# Substitutions in a nanobody against an anti-anti-sigma factor

The target is an anti-anti-sigma factor from *Asanoa ferruginea*.

Target sequence: MAYAAGGNGRISISGDLGASSHLSIAVHRGPSTARVVAIGEVDTNSAEQLGAAVSGVLGGPPTALTIDVAGVTFLDTAGIFVLVRAHIFATDQGSTATVVNCQPPVRRVLEIAGIFLLLTDQ

Starting nanobody, numbered sequentially: QVQLQESGGGLVQPGGSLRLSCAASGSGFSSSILGWYRQPPGKQREWVATILSNGSTSYADSVKGRFAISRDNAKNTVYLQMNDLKPEDTAVYYCNALLRKRNSWGQGTQVTVSS

Structure prediction before any mutation:
């Protein structure tokens, strides 16, 4: 949100923590698997949040990553390309990245872009 | 399976332009996600641009406004138009095709930007 007058404890690499607060990300790791749970809206202002979480998981040992979008209510072009890049990066690293639990609005967006089966098919 | 061959690299002065081509053989080109990556000297391969099967494009911040990716499905070819080239664009450029979870890579073409 806005910068607090006290100046204490607010650190932002992006410079705008408030704009991306409508997307929550949780990461759950196992030995060779991981789950990134996204809740909210993935758009130009928040897609980088999702991308960073995925990159952090895929930067290590080979991992079967699940990107759980059951809680995602909106996905725009920025979100589409983050998911595509996640898939390409995972495949190049010997990992996998599979999108699961698409709700109808998100599914429709991915189908129109022609990438639904690519991202969701194991 | 798609096989890829890049061409169009070379030596160019700063501010110049080059157009890279990547010819694909095999089936499924029109359904592929296509991209360009580059590997600068001594660095890891980095993403440059991607084009989806529906024609939508995305670019790395470092090349936005200077580079343009395009595809010609009739010729099974993906292109990278590179304008206003800078010394930091020096790299081996690789094209990539992703089809049904299969990544295919070309062998690369060298681009050198130097006076």
């Amino acid at each position: 949100m806005a910068y607090a007058a006290g100046g204490n404890g607010r650190i932002s690499i992006s410079g705008d923590l408030g704009a991306s607060s409508h997307l929550s990300i949780a990461v759950h790791r196992g030995p060779s698997t991981a789950r990134v749970v996204a809740i909210g809206e993935v758009d130009t202002n928040s897609a980088e949040q999702l991308g960073a979480a995925v990159s952090g998981v895929l930067g290590g040992p080979p991992t079967a990553l699940t990107i759980d979008v059951a809680g995602v209510t909106f996905l725009d072009t920025a979100g589409i390309f983050v998911l595509v890049r996640a898939h390409i990066f995972a495949t190049d690293q010997g990992s996998t990245a599979t999108v699961v639990n698409c709700q109808p609005p998100v599914r429709r967006v991915l189908e129109i872009a022609g990438i639904f089966l690519l991202l969701t098919d194991q | 399976q798609v096989q890829l061959q890049e061409s169009g690299g070379g030596l160019v002065q700063p501010g110049g332009s080059l157009r890279l081509s990547c010819a694909a053989s095999g089936s499924g080109f029109s359904s592929s996600i296509l991209g360009w990556y580059r590997q600068p000297p001594g660095k890891q391969r980095e993403w440059v641009a991607t084009i989806l099967s529906n024609g939508s494009t995305s670019y790395a911040d470092s090349v936005k406004g200077r580079f343009a990716i395009s595809r010609d499905n009739a010729k099974n070819t993906v292109y990278l138009q590179m304008n206003d080239l800078k010394p930091e664009d020096t790299a081996v450029y690789y094209c990539n095709a992703l089809l049904r979870k299969r990544n295919s890579w070309g062998q690369g073409t060298q681009v050198t930007v130097s006076s």

All structures and binding changes come from a computational model of the interface, and none is measured.

## Round 1: S56->L

S56->L, in the binder's CDR2, is flagged by the model as probably binding tighter than the starting design. Both serine and leucine rest against F81, on a target helix. Leucine offers this aromatic ring more nonpolar surface, which likely explains the gain. The variant becomes the current lead.

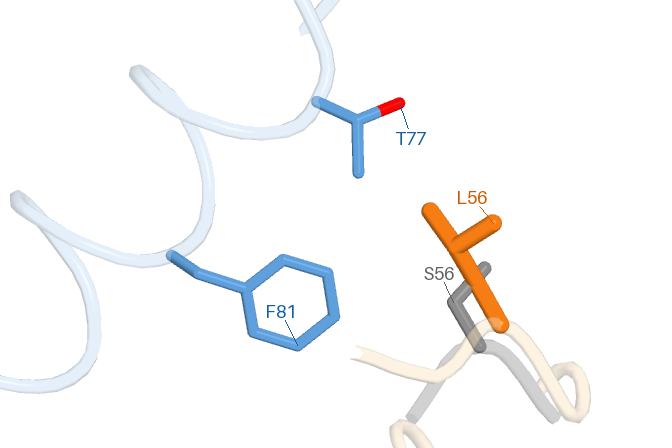
S56->L near target T77 and F81, with the old side chain in gray, the new one in orange and target residues in blue. Only one of the repeated predictions is pictured each time, with dashes for its possible hydrogen bonds; some don't hold up in repeat predictions, and the text doesn't count them.

## Round 2: L56->A

After L56->A, the binder is expected to lose affinity relative to the current lead. Alanine only grazes target F81, and its single methyl group appears too short to replace the packing of leucine. L56 stays.

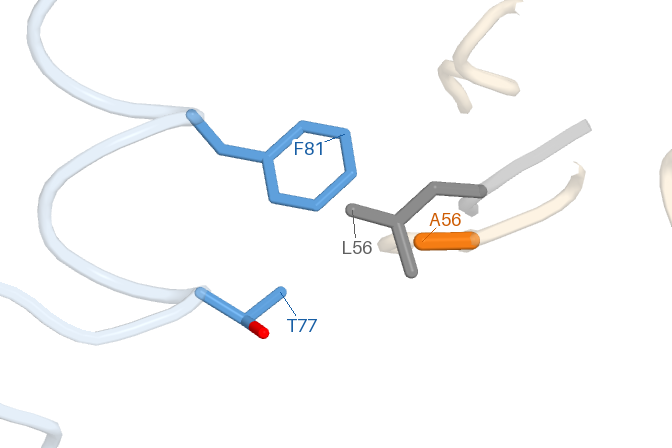
L56->A beside target T77 and F81.

## Round 3: L56->F

The L56->F variant is predicted to bind less strongly than the current lead. Phenylalanine still lies against target F81, so no lost contact accounts for the drop. A rigid, flat ring may fit here less well than an aliphatic chain.

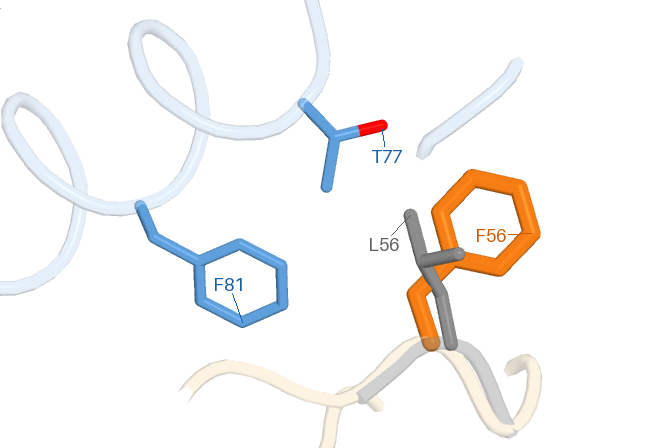
L56->F with target T77 and F81.

## Round 4: S58->G

The model classifies S58->G, in CDR2, as strongly affinity-enhancing. Serine contacts target F81, whereas glycine hardly reaches it. Removing the side chain may let the ring settle closer to the binder, or may relax the local backbone. G58 joins L56 in the current lead.

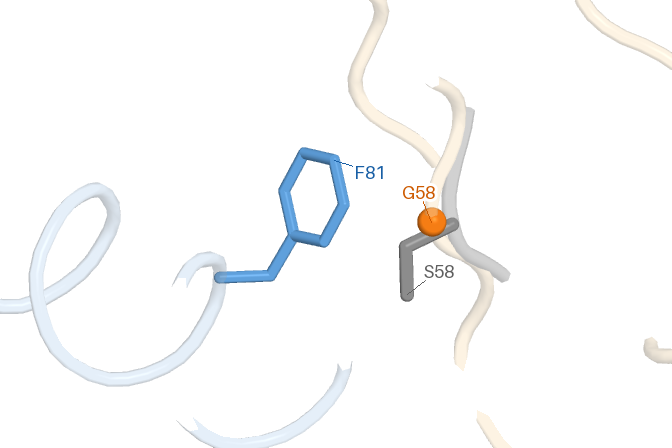
S58->G next to target F81.

## Round 5: L52->Y

Of the current lead and the L52->Y variant, the lead is predicted to be the far better binder. Leucine, in CDR2, sits against target F81. The tyrosine variant yields no reliable pose, so its contacts are unknown, although the larger ring may simply not fit.

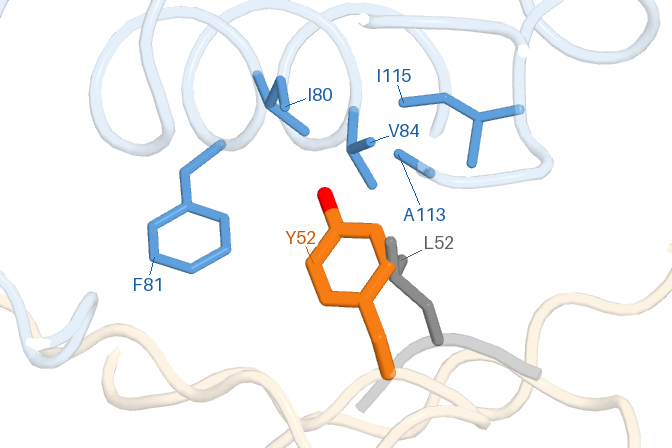
L52->Y among target I80, F81, V84, A113 and I115.

## Round 6: G58->T

According to the structural model, G58->T sharply decreases binding. Glycine leaves space beside target F81, and with threonine the complex cannot be modelled confidently. The loss is consistent with a site that has little room for a side chain, and G58 stays.

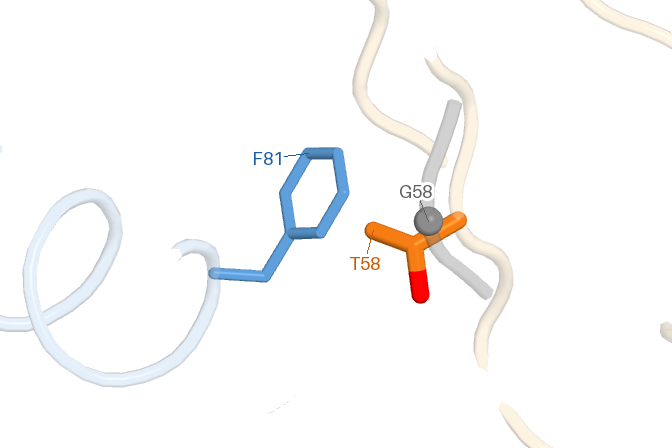
G58->T beside target F81.

## Round 7: L56->I

L56->I is flagged as indistinguishable from the current lead in predicted affinity. In the lead, leucine now contacts target T77 as well as F81. Isoleucine keeps F81 and trades T77 for target A113, which binder L52 also reaches. The two isomers appear to supply equivalent nonpolar packing, and leucine is retained.

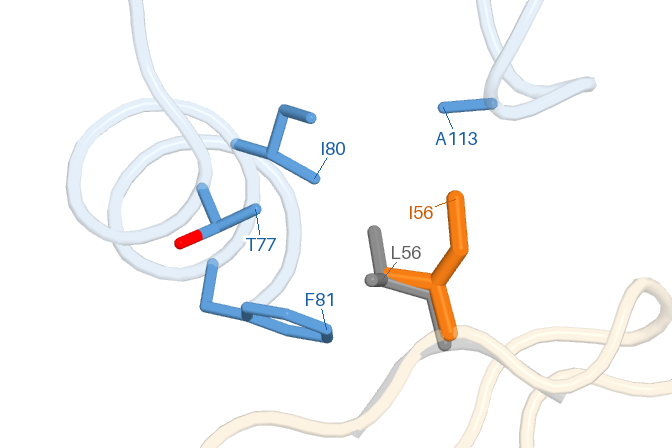
L56->I with target T77, I80, F81 and A113.

## Round 8: G58->N

G58->N brings a large predicted loss in affinity relative to the current lead. Asparagine makes fuller contact with target F81 than glycine does, but binder N54 loses its hydrogen bond to the backbone of target I112. The added bulk may push CDR2 out of position.

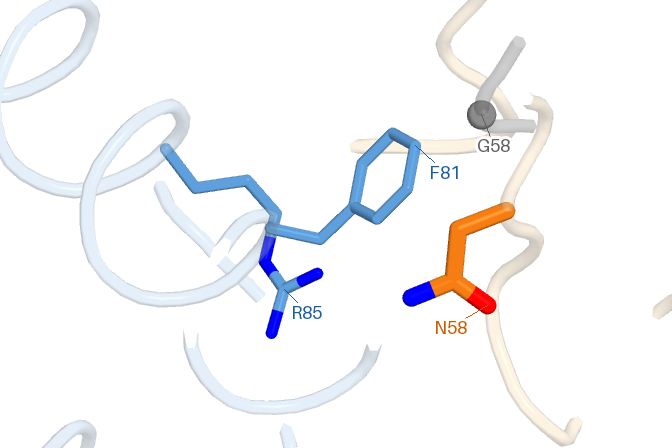
G58->N near target F81 and R85.

## Round 9: T50->F

The T50->F variant is expected to bind much less strongly than the current lead. Threonine, in CDR2, contacts only target F81. Phenylalanine extends along the helix to V84, R85 and I88, and binder K101 gains contact with target D121. The extra contacts may reflect crowding by a ring too large for the position.

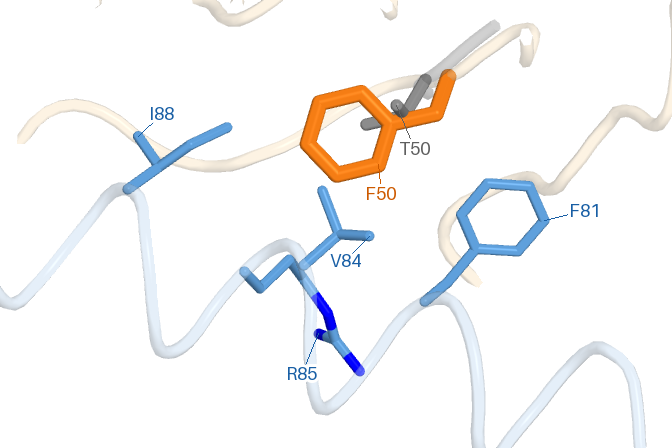
T50->F against target F81, V84, R85 and I88.

## Round 10: N96->Q

N96->Q, in CDR3, is predicted to be affinity-enhancing. Asparagine only brushes target I88, while glutamine, one methylene longer, packs against it. That reach plausibly outweighs two contacts lost elsewhere, binder L56 with target T77 and binder L98 with target H87. Q96 is carried forward with L56 and G58 as the current lead.

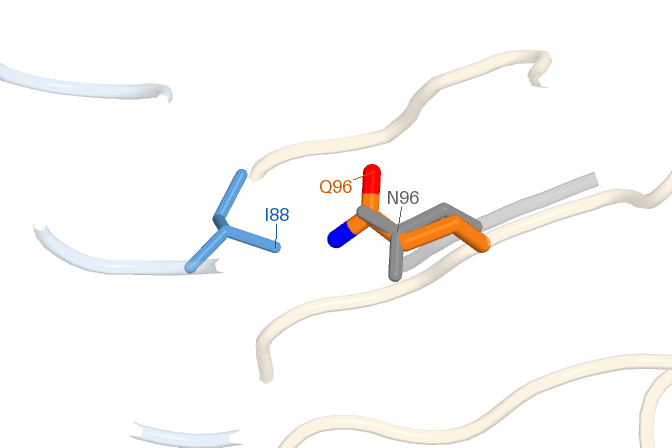
N96->Q beside target I88.

## Round 11: L52->F

The model strongly favors the current lead over the L52->F variant. Where leucine contacts target F81, phenylalanine also reaches I80, V84, A113 and I115. Binder L98 gains contact with target H87, and binder K101 packs against target D121 and hydrogen-bonds to its backbone. However, the bond from binder N54 to the target I112 backbone is lost, suggesting that the ring displaces CDR2 even though its surroundings are hydrophobic.

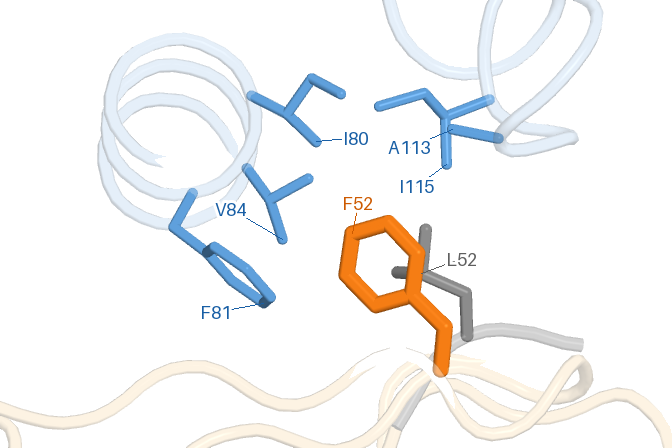
L52->F among target I80, F81, V84, A113 and I115.

## Round 12: Q96->Y

In the structural model, Q96->Y decreases binding. Tyrosine keeps the contact with target I88. Binder Y37 now also touches I88, binder N103 hydrogen-bonds to its backbone, and binder L98 meets target H87. These gains do not explain the decline, and the slimmer glutamine stays.

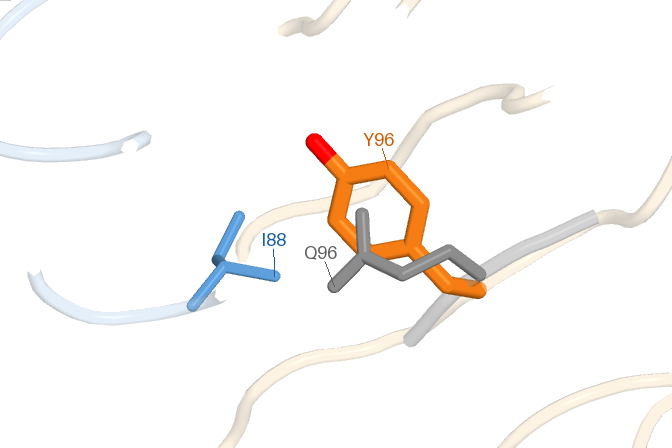
Q96->Y next to target I88.

## Round 13: L56->E

L56->E is flagged by the model as probably looser in binding than the current lead. Leucine's packing on target F81 gives way to glancing contacts with T77, I80, F81 and A113, although binder L98 gains target H87. A carboxylate is likely a poor match for this mostly nonpolar patch, which offers no countercharge.

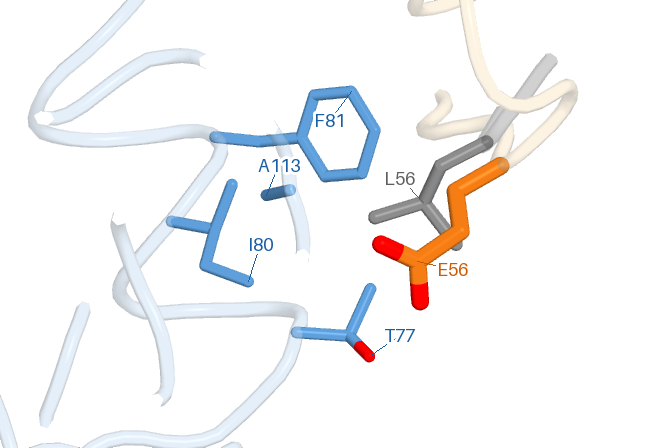
L56->E with target T77, I80, F81 and A113.

## Round 14: L52->W

After L52->W, the binder is expected to show far lower affinity than the current lead. Leucine's contact with target F81 cannot be compared with tryptophan's, because the variant has no dependable pose. Together with tyrosine and phenylalanine, the result points to a size limit at position 52.

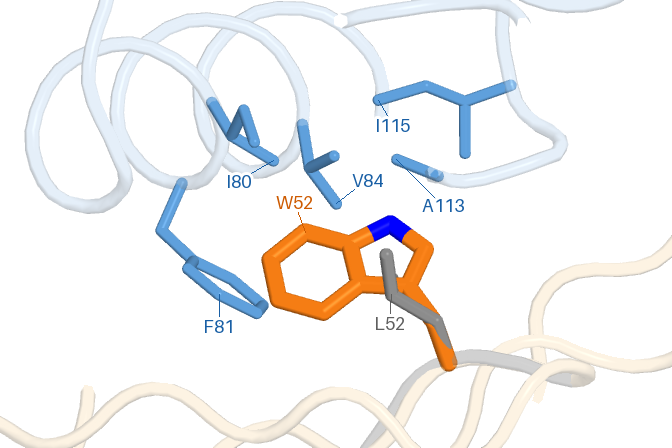
L52->W laid onto the earlier design's pose, with target I80, F81, V84, A113 and I115.

## Round 15: T50->V

The T50->V variant is predicted to bind less strongly than the current lead. Valine is close to threonine in shape and also contacts target F81, so the contacts leave the loss unexplained. The threonine hydroxyl may contribute something that a methyl group cannot.

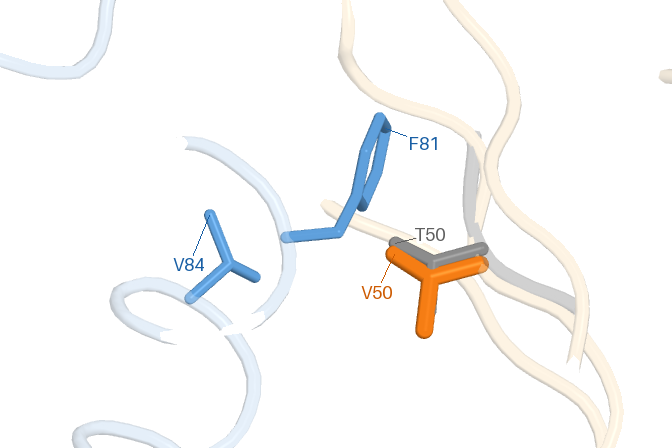
T50->V near target F81 and V84.

## Round 16: L98->F

The model classes L98->F, in CDR3, as affinity-neutral. In the current lead, leucine lightly touches target H87, I88 and L118, whereas phenylalanine packs against all three and T91. Meanwhile, binder Q96 loses target I88, and binder W105 loses both its packing and its hydrogen bond with target D92. The gains and losses appear to cancel, and L98 stays.

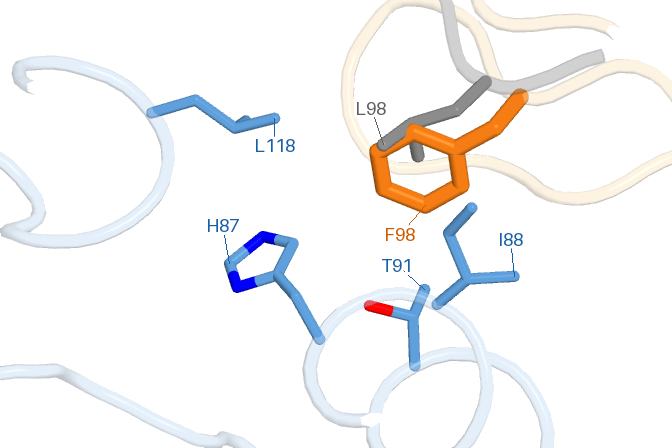
L98->F against target H87, I88, T91 and L118.

## Round 17: L56->M

Between the current lead and the L56->M variant, neither is predicted to be the better binder. Methionine keeps leucine's contact with target F81 and adds I80 and A113. As with isoleucine, a medium-sized nonpolar chain seems sufficient, and leucine is retained.

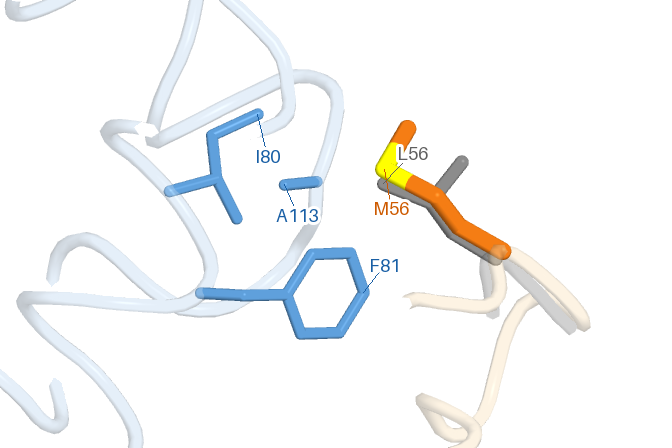
L56->M with target I80, F81 and A113.

## Round 18: G58->D

According to the model, G58->D decreases binding relative to the current lead. Unlike glycine, aspartate packs against target F81 and forms a salt bridge with target R85. Binder L98 gains target H87, but framework residue W47 of the binder loses F81. The salt bridge may offset part of the cost of filling this space, since the predicted loss is smaller than with threonine or asparagine. G58 stays.

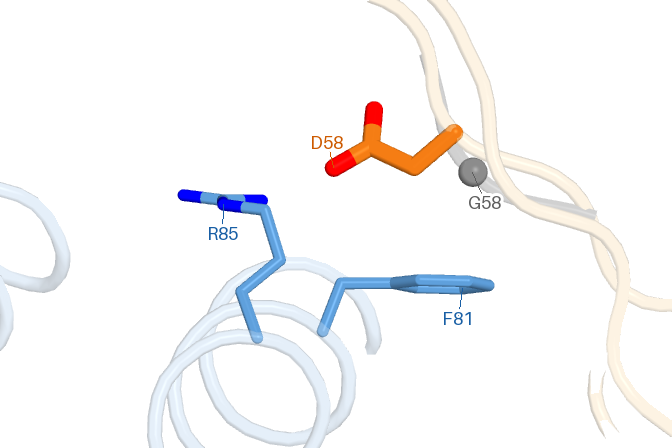
G58->D beside target F81 and R85.

## The best design and what the target wants

The best design combines S56->L, S58->G and N96->Q. It has a confidently modelled interface and is predicted to bind far better than the starting nanobody.

Final sequence: QVQLQESGGGLVQPGGSLRLSCAASGSGFSSSILGWYRQPPGKQREWVATILSNGLTGYADSVKGRFAISRDNAKNTVYLQMNDLKPEDTAVYYCQALLRKRNSWGQGTQVTVSS

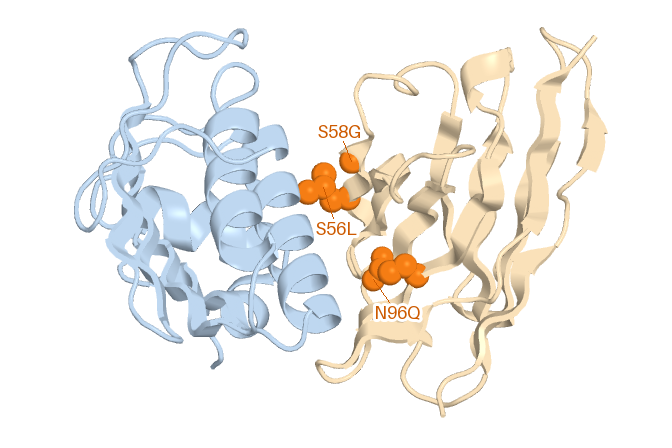
The final complex, with the target in pale blue, the binder in pale orange and side chains that differ from the start as orange spheres.

The predictions favor a close, uncrowded fit around target F81, which binder W47, T50, L52 and L56 all contact. Position 56 does best with a medium-sized aliphatic chain such as leucine, isoleucine or methionine, and worse with a small, aromatic or acidic one. Position 58 favors glycine over every side chain tried. Position 52 prefers leucine to aromatic residues, and position 50 prefers threonine to valine and especially to phenylalanine.

Further along the target helix, I88 is best met by glutamine at binder position 96, while position 98 tolerates leucine or phenylalanine. The remaining contacts involve positions that were not varied: binder I33 packs on target V84, W47 on target R85, N54 hydrogen-bonds to the target I112 backbone, K101 forms a salt bridge with target D121, and W105 packs against and hydrogen-bonds to target D92.

Above all, the predictions argue against added bulk at binder positions 50, 52 and 58, where larger side chains are expected to weaken binding even when they make more contacts.